The target is MoaD, the small sulfur-carrier subunit of bacterial molybdopterin synthase.

Target sequence: MATVIIPTPLRKFTNNTAKLEVKAENIQQTVDELTLNFPDLKKHLLDEKGQIRSFVNIFVGNDDIRDLQQEQTSVKTDTVISIVPAIAGGYA

The site includes helical residues Pro9, Leu10, Phe13 and His44, a strand surface bearing Phe59, Val84 and Pro85, and loop residues such as Phe55 and Ile87. Lys43, Asn62, Asp64, Arg66 and Asp67 add polar and charged groups. The binder is an antibody Fv.

Starting design: VH: DVKLVESGGGLVKLGGSLKLSCAASGFDFRFSTMSWVRQTPEKRLELVAVIDPNSRKIYYPDTVKGRFTISRDNAQNTLYLQMSSLKSEDTALYYCARLEQFYEIYIDYWGQGTTLTVSS VL: DVVMTQTPLSLPVSLGDQASISCRSSQSLLNDEGDNALHWYLQKPGQSPKLLIYKVSDRASGVPDRFSGSGSGTDFTLKISRVEAEDLGVYFCSQGRKLPFTFGGGTKLEIK

This is the structural model for those sequences.
Amino acid sequence: MATVIIPTPLRKFTNNTAKLEVKAENIQQTVDELTLNFPDLKKHLLDEKGQIRSFVNIFVGNDDIRDLQQEQTSVKTDTVISIVPAIAGGYA
Amino acid sequence: DVKLVESGGGLVKLGGSLKLSCAASGFDFRFSTMSWVRQTPEKRLELVAVIDPNSRKIYYPDTVKGRFTISRDNAQNTLYLQMSSLKSEDTALYYCARLEQFYEIYIDYWGQGTTLTVSS
Amino acid sequence: DVVMTQTPLSLPVSLGDQASISCRSSQSLLNDEGDNALHWYLQKPGQSPKLLIYKVSDRASGVPDRFSGSGSGTDFTLKISRVEAEDLGVYFCSQGRKLPFTFGGGTKLEIK
């Protein structure tokens, strides 16, 4: 299972859990699994079109997925995925 | 233990340039939004710049835009502020600051500050 | 920019007194999530500022419960139920709703 690190402001939506394990094989499946298991998290990660919000960065190890294969970025058993807030066009 | 240690401050003439550094430790700098905030001689606090973890988004208020450049080296856990075209109004104590929050912004750690004095 | 106005500028107290500091913003600080982006910092003498309270009423780690925050929209208050010597310094409110985030002018809490 891969590990997802949840940012502090969102932990209230994951039963106060900072680290989650997922079975997903890519980032799209990771987000799908997270939002299925924690429905209240969905609106904080995804916009109304179901796309990852612009103020949400996702890292695989040290790399932003925007520099990799985006949602198709591979996820393996030893992968650490970090969800990190970003500046959203001048507003959070 | 979180530490933010600023350096590079000093006395600079009007129109001059100076680069500040901030050495970070005790947290994962790679995933932190960072900023520079200054305290004027009148003790007012003012945002100077903000930078995302991967440097994709950067913010400058109009007072410094075009004159100051924030940057970071995540491999060395170091934040920078390159200042040019310095004005007397830029005289201040400059803090390195870590930002936190998903929907609203606050500073959860401040450095000790480094002083810039701009003289005529 | 959002203008933050603090009153009073100076607040002399005796140890053990209650203290109350007002902060007003020129625009509502309520975000789409129902949180007000109003934060408080304390700058003790000779030190850098430190986070005291975030989101109006949430105390930062290690902040004693004699500190409480309240308010919404544009009108906010910080209260100290019983002032101790370690509470002396300058208190700043700040808004984090819009960039640039901005600060009040500060309130100096001092012994009379």
């Amino acid at each position: 299972m891969a590990t997802v690190i949840i940012p502090t402001p969102l932990r209230k939506f994951t039963n106060n859990t900072a680290k989650l394990e997922v079975k997903a094989e890519n980032i799209q499946q990771t987000v799908d699994e997270l939002t299925l298991n924690f429905p209240d998290l969905k609106k904080h990660l995804l916009d109304e079109k179901g796309q990852i919000r612009s103020f949400v960065n996702i890292f695989v190890g040290n790399d932003d997925i925007r520099d990799l294969q985006q949602e198709q970025t591979s996820v393996k058993t030893d992968t650490v995925i970090s969800i990190v807030p970003a500046i959203a066009g001048g507003y959070a | 233990d979180v530490k933010l240690v600023e350096s590079g401050g000093g006395l600079v003439k009007l129109g001059g340039s100076l680069k500040l550094s901030c050495a970070a430790s005790g947290f994962d700098f790679r995933f932190s939004t960072m900023s520079w905030v200054r305290q004027t001689p009148e003790k007012r606090l003012e945002l100077v710049a903000v930078i995302d973890p991967n440097s994709r988004k950067i913010y400058y208020p109009d007072t410094v835009k075009g004159r100051f450049t924030i940057s970071r080296d995540n491999a060395q856990n170091t934040l920078y502020l390159q200042m040019s075209s310095l004005k007397s109004e830029d005289t201040a104590l400059y803090y390195c600051a870590r930002l936190e929050q998903f929907y609203e912004i606050y500073i959860d750690y401040w450095g000790q500050g480094t002083t810039l004095t701009v003289s005529s | 920019d959002v203008v933050m106005t603090q009153t009073p500028l100076s607040l002399p107290v005796s140890l053990g007194d209650q203290a109350s500091i007002s902060c007003r913003s020129s625009q509502s600080l309520l975000n789409d999530e129902g949180d007000n982006a109003l934060h408080w910092y304390l700058q003790k003498p000779g030190q850098s500022p430190k986070l005291l309270i975030y989101k109006v009423s949430d105390r930062a780690s290690g902040v004693p419960d004699r500190f409480s925050g309240s308010g919404s929209g544009t009108d906010f208050t910080l209260k100290i139920s019983r002032v101790e010597a370690e509470d002396l310094g300058v208190y700043f409110c700040s808004q984090g709703r819009k960039l640039p985030f901005t600060f009040g002018g500060g309130t100096k809490l001092e012994i009379k």

Numbering is sequential along each chain, with no antibody scheme applied. Binder residues carry VH or VL, and unprefixed residues belong to the target. All structures and effects come from computational predictions, and none is measured. Each mutant is built on and compared with the template, the best design so far.

## VH D52K

With VH D52K, predicted affinity decreases sharply. In the template, VH Asp52 in CDR-H2 lies against Ala86 and Ile87 and hydrogen-bonds to the Ile87 backbone. The lysine mutant cannot be placed reliably on the target, so there are no new contacts to interpret. A long, positive side chain plausibly fits poorly where a short carboxylate meets the main chain. The starting design remains the template.

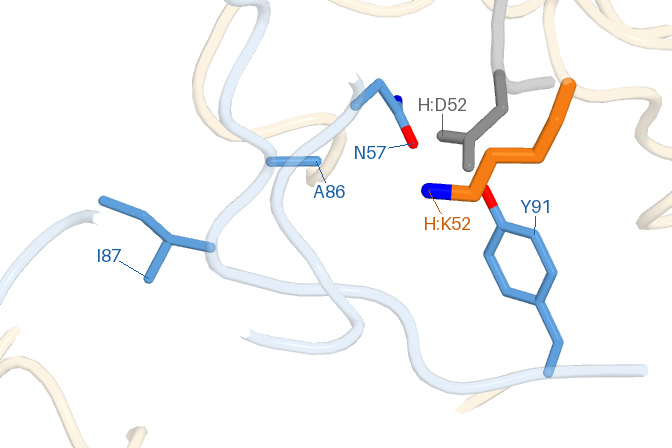
VH D52K near target Asn57, Ala86, Ile87 and Tyr91, with the old side chain gray, the new one orange and target residues blue. In every panel, a dashed line is a polar contact in that particular model; a bond that most other predictions lack is treated as absent in the text.

## VH Y103F

VH Y103F leaves predicted affinity about the same. VH Tyr103 in CDR-H3 hydrogen-bonds to His44 and rests against His44 and Phe55. Phenylalanine gives up the bond and Phe55 but reaches Pro9 and Leu10, while neighbouring VH Phe102 loses His44 and Phe55 and picks up Pro7. These and other small shifts seem to cancel, and the edit is not kept.

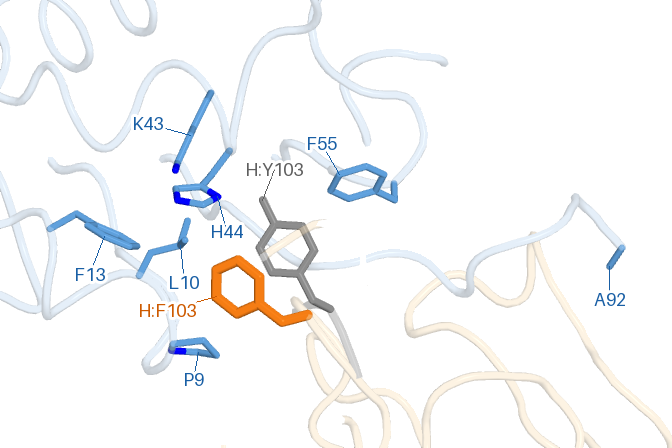
VH Y103F with target Pro9, Leu10, Phe13, His44 and Phe55.

## VH Y103H

The modelled interaction is essentially unchanged by VH Y103H. Histidine reproduces the tyrosine's contacts, including the hydrogen bond to His44, although VH Arg56 loses its salt bridge to Asp64. A smaller aromatic ring apparently serves about as well here. The template stays as it is.

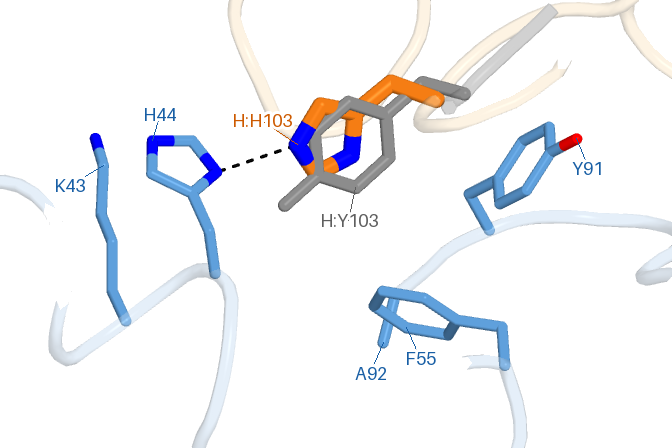
VH Y103H beside target Lys43, His44 and Phe55.

## VL E33D

VL E33D is predicted to bind about as tightly as the template. VL Glu33 in CDR-L1 forms a salt bridge with Lys43, whereas aspartate, one methylene shorter, holds no lasting contact. The bridge probably contributes little, as is common for ion pairs that compete with water. The edit is not carried forward.

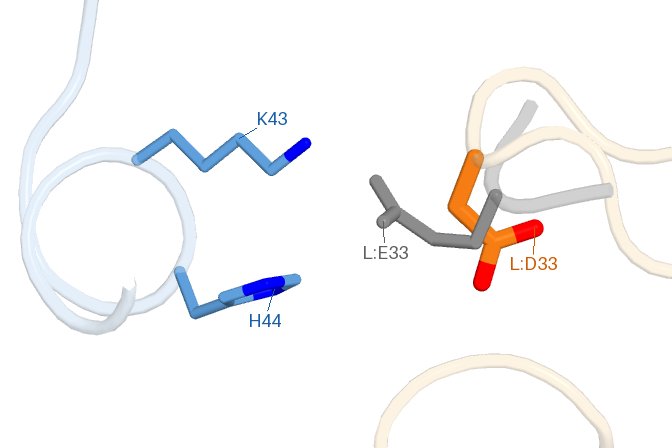
VL E33D with target Lys43 and His44.

## VH N54T and Y103F

Together, VH N54T and Y103F are predicted to improve binding. In CDR-H2, VH Asn54 hydrogen-bonds to Asp64; threonine instead sits against Asn57 and Phe59, where its methyl group suits the aromatic surface. VH Phe103 trades the tyrosine's hydrogen bond and Phe55 contact for Pro9, Leu10 and Phe13, keeping His44. Elsewhere, VH Gln101 gains a bond to the Ala88 backbone, and VH Asp52 loses its bond to Ile87.

Since Y103F alone is neutral, N54T seems necessary for the gain, but it is not tested alone and the two may cooperate. Both edits enter the template.

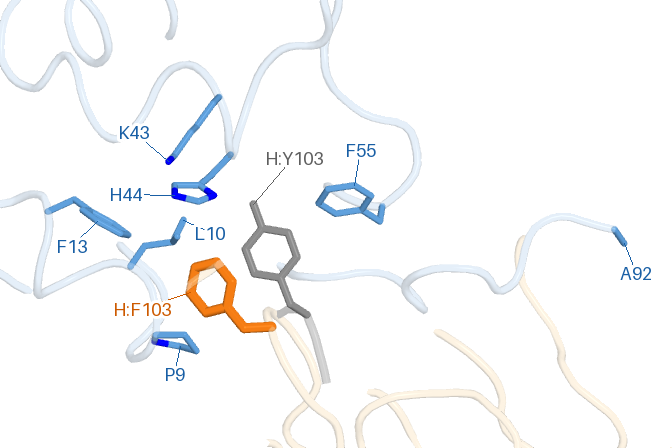
VH Y103F in the double mutant, with target Pro9, Leu10, Phe13, His44 and Phe55.

## VH V50H

VH V50H is expected to be a weaker binder. VH Val50 in CDR-H2 touches Ile87, as does the histidine, and VH Ile105 gains a contact with Gly89. The contacts do not explain the decline, though a larger, polar ring may be a poorer partner for isoleucine. Valine stays.

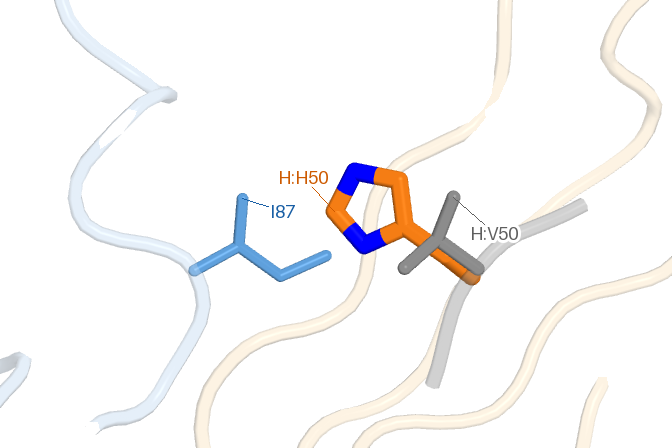
VH V50H next to target Ile87.

## VH R30W

VH R30W is predicted to impair binding. VH Arg30 in CDR-H1 lies against Asn62 and hydrogen-bonds to it. Tryptophan also lies there, bonding to the Asn62 backbone, while the bond from VH Gln101 to Ala88 disappears. The rigid indole finds no new partner and may shift the Fv unfavorably. The template is unchanged.

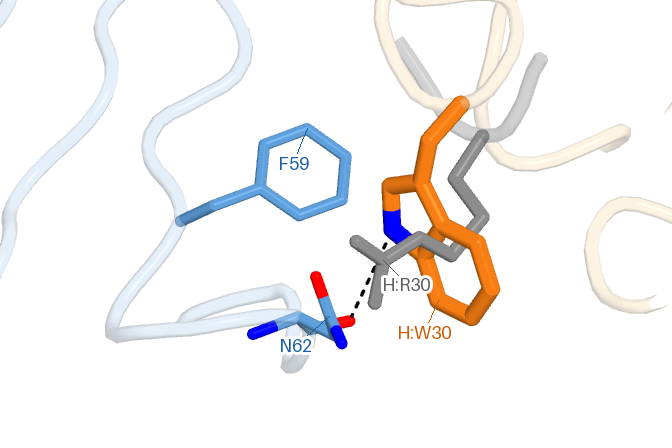
VH R30W with target Phe59 and Asn62.

## VH F103E

The modelled interaction gets much weaker with VH F103E. VH Phe103 covers Pro9, Leu10, Phe13 and His44, whereas glutamate leaves this patch and only grazes Arg53, Phe55 and Ala88. VH Gln101 also loses its bond to Ala88. A carboxylate is costly to strip of water and probably gains little on so nonpolar a surface. Phenylalanine is retained.

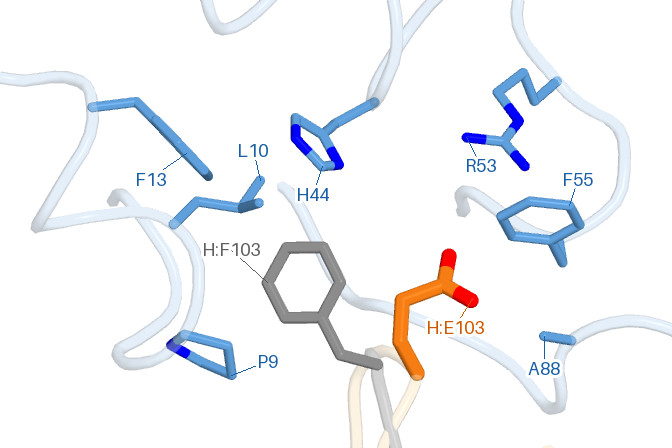
VH F103E with target Pro9, Leu10, Phe13, His44, Arg53, Phe55 and Ala88.

## VH F103N

VH F103N is predicted to bind far more weakly. Of the phenylalanine's partners, asparagine keeps only a glancing contact with His44, and the bond from VH Gln101 to Ala88 is again lost. Because asparagine is neutral, charge alone is unlikely to explain the glutamate result; the shared problem appears to be loss of the ring's packing. The edit is dropped.

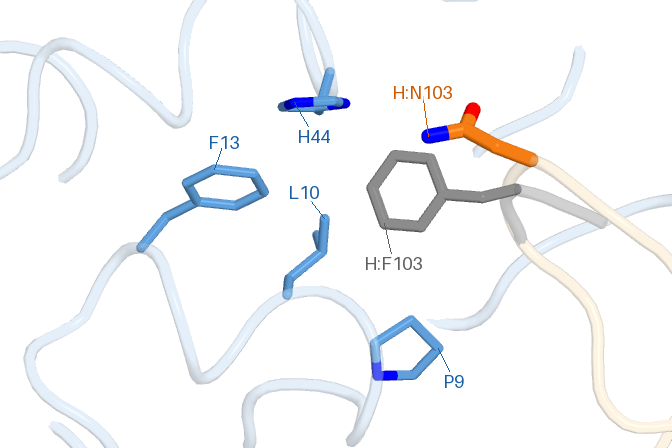
VH F103N with target Pro9, Leu10, Phe13 and His44.

## VH R30L

With VH R30L, predicted affinity increases. Leucine gives up the arginine's hydrogen bond to Asn62 but still touches that residue, and it adds Phe59, which neither arginine nor tryptophan engages. A medium-sized aliphatic group seems to fit here, extending the nonpolar cover that VH Phe31 gives Phe59. The edit joins N54T and Y103F in the template.

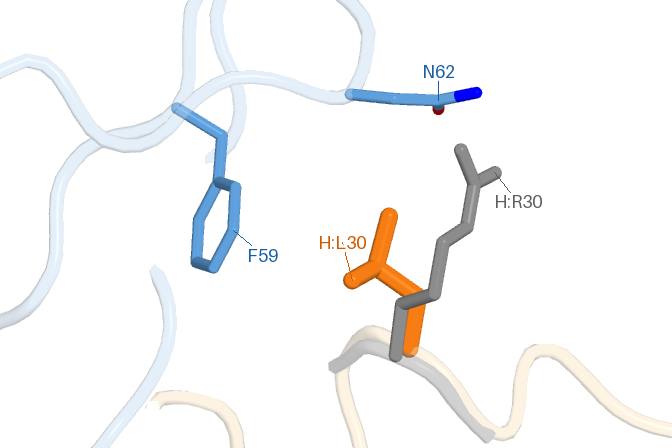
VH R30L with target Phe59 and Asn62.

## VH V50H on the Leu30 template

On this template, VH V50H is predicted to bind more weakly. Histidine, like valine, contacts Ile87, but the surroundings rearrange. VH Thr33, Leu99 and Ile105 meet Ile87, VH Asp52 and Lys57 no longer pack against it, and VH Glu100 leaves Pro9. The larger ring may reposition Ile87 in a way the extra contacts do not repay. Valine is kept.

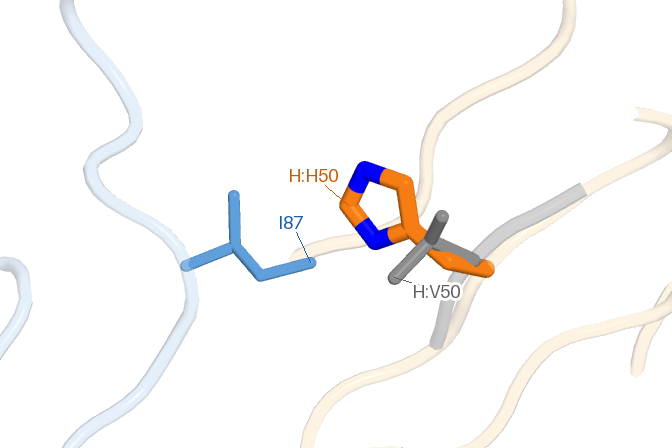
VH V50H beside target Ile87.

## VH Q101V

VH Q101V is expected to be a stronger binder. In the current template, VH Gln101 in CDR-H3 hydrogen-bonds to the Ala86 backbone. Valine exchanges that bond for packing against Pro85 and Ile87, two nonpolar side chains well matched to a compact, branched residue, which likely explains the gain. VL Leu99 also reaches Ala92, while VH Asp52 stops packing against Ile87 and VL Lys55 comes near the like-charged Lys12. The edit is carried forward.

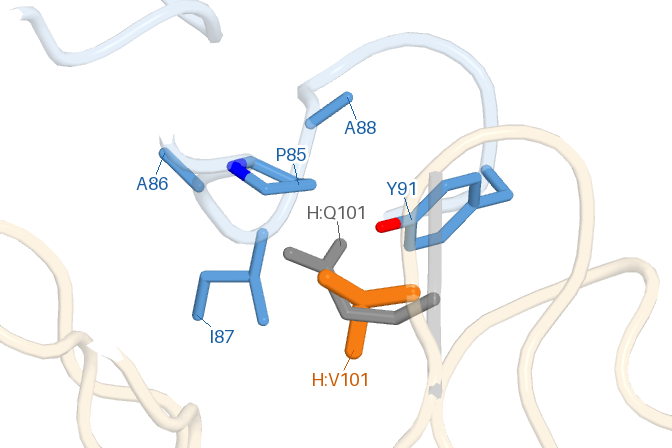
VH Q101V with target Pro85, Ala86, Ile87 and Ala88.

## VH K57R

Predicted affinity holds about level with VH K57R. VH Lys57 in CDR-H2 touches only Ile87. Arginine adds Ser54, Phe55 and Ala92 and hydrogen-bonds to Ser54 and the Ile87 backbone, while VL Leu99 loses Ala92. The richer network brings no clear benefit, perhaps because ordering and desolvating a long charged side chain offsets it. Lysine stays.

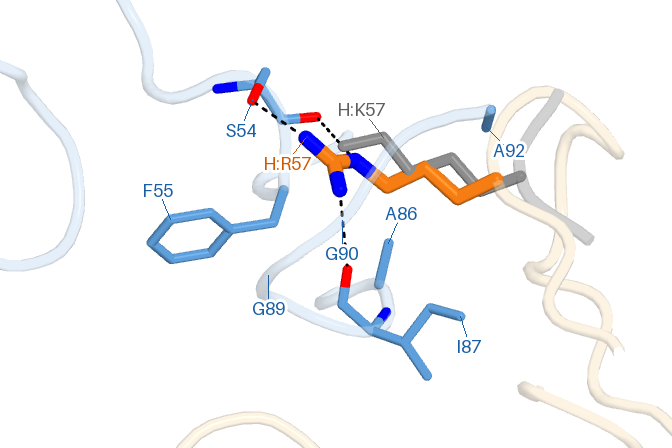
VH K57R with target Ser54, Phe55, Ile87 and Ala92.

## VH F31M and R56Y

Combining VH F31M and R56Y is predicted to impair binding severely. VH Phe31 in CDR-H1 spans Phe59, Ser82 and Val84; methionine keeps Phe59 and Val84 but misses Ser82. VH Arg56 in CDR-H2 forms salt bridges with Asp64 and Asp67, despite lying against the positive Arg66. Tyrosine still touches Arg66 and hydrogen-bonds to Asp67, but makes neither bridge. The loss of aromatic packing, of charge pairing, or of both could be responsible. Neither edit is kept.

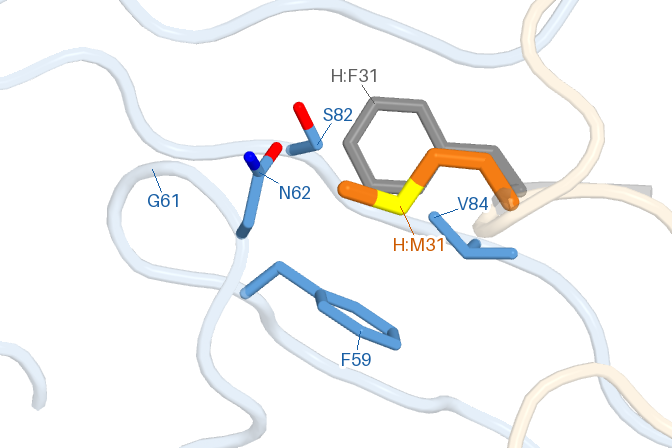
VH F31M in the double mutant, with target Phe59, Ser82 and Val84.

## VH F103P

The modelled interaction gets weaker with VH F103P. Proline makes no persistent contact where phenylalanine meets Pro9, Leu10, Phe13 and His44. VH Glu100 also loses Pro9, and VH Pro53 loses Val84. Being nonpolar is apparently not enough: proline lacks the reach of an aromatic side chain and may also reshape CDR-H3. The template keeps phenylalanine.

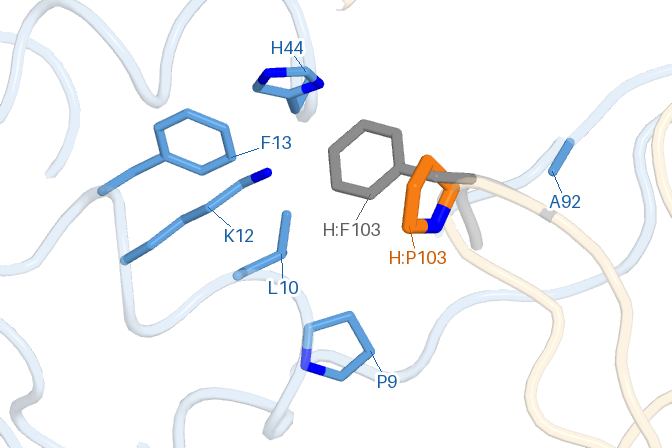
VH F103P with target Pro9, Leu10, Phe13 and His44.

## VH V50H on the Val101 template

Here VH V50H makes no appreciable difference to predicted binding. Histidine preserves valine's contact with Ile87, while VH Ile105 gains Ile87, VH Val101 gains Ala86 and VH Thr54 regains Asn57. The earlier penalty may depend on the surroundings, though the contacts do not settle why it vanishes. With no gain, valine remains.

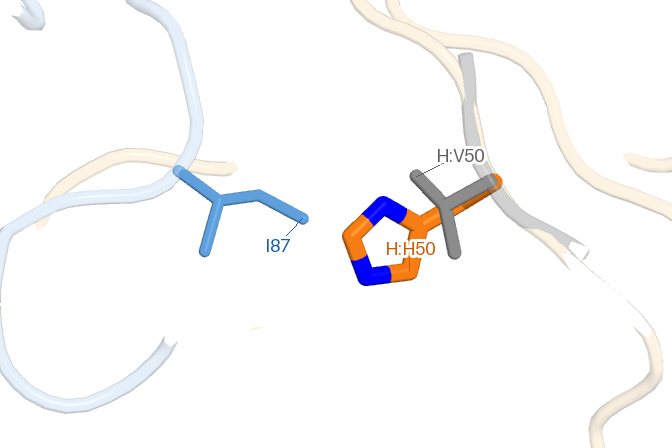
VH V50H with target Ile87.

## VL R97L

VL R97L is expected to be neither a stronger nor a weaker binder. VL Arg97 in CDR-L3 only brushes Tyr91, and leucine has no stable partner on the target; nearby, VL Leu99 loses Ala92. The position seems too peripheral for a nonpolar group to find anything to cover. The edit is not adopted.

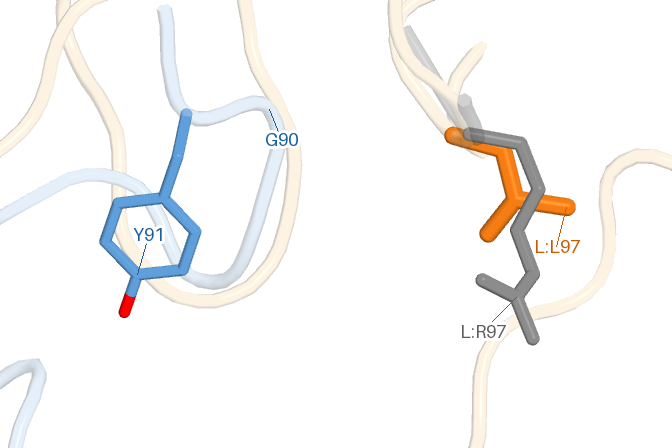
VL R97L near target Gly90 and Tyr91.

## What the target wants

The best design carries VH R30L, N54T, Q101V and Y103F, with VL unchanged. It is predicted to bind much more tightly than the starting design, and its interface is modelled with confidence.

Final design: VH: DVKLVESGGGLVKLGGSLKLSCAASGFDFLFSTMSWVRQTPEKRLELVAVIDPTSRKIYYPDTVKGRFTISRDNAQNTLYLQMSSLKSEDTALYYCARLEVFFEIYIDYWGQGTTLTVSS VL: DVVMTQTPLSLPVSLGDQASISCRSSQSLLNDEGDNALHWYLQKPGQSPKLLIYKVSDRASGVPDRFSGSGSGTDFTLKISRVEAEDLGVYFCSQGRKLPFTFGGGTKLEIK

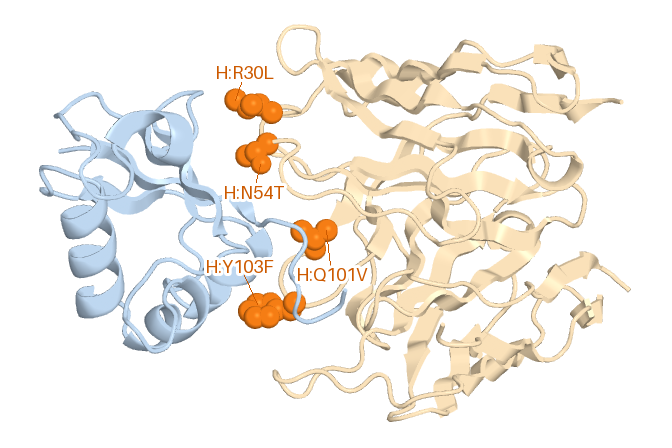
The final complex, with the target pale blue, the binder pale orange and the side chains that differ from the start as orange spheres.

The predictions favor a VH-dominated interface that covers the target's nonpolar surfaces; each kept edit exchanges a side-chain hydrogen bond for packing. Around Pro9, Leu10, Phe13 and His44, they favor an aromatic ring at VH 103, beside the broadly packed VH Phe102. Over Phe59 and Val84, the favored set is VH Leu30, Phe31 and Thr54. Around Pro85 and Ile87, compact valines suit VH 101 and VH 50.

The favored design also retains VH Asp52, bonded to Asn57 and the Ile87 backbone, and VH Arg56, paired with Asp64 and Asp67, although the individual importance of VH Arg56 and Phe31 is unresolved. VL Leu99 contacts Tyr91 and Ala92, while the edits tried at VL 33 and VL 97 make little predicted difference.

The predictions argue against lysine at VH 52, tryptophan at VH 30, glutamate, asparagine or proline at VH 103, and the pairing of VH Met31 with Tyr56. Histidine at VH 50 is neutral at best, and the extra hydrogen bonds of arginine at VH 57 bring no predicted gain.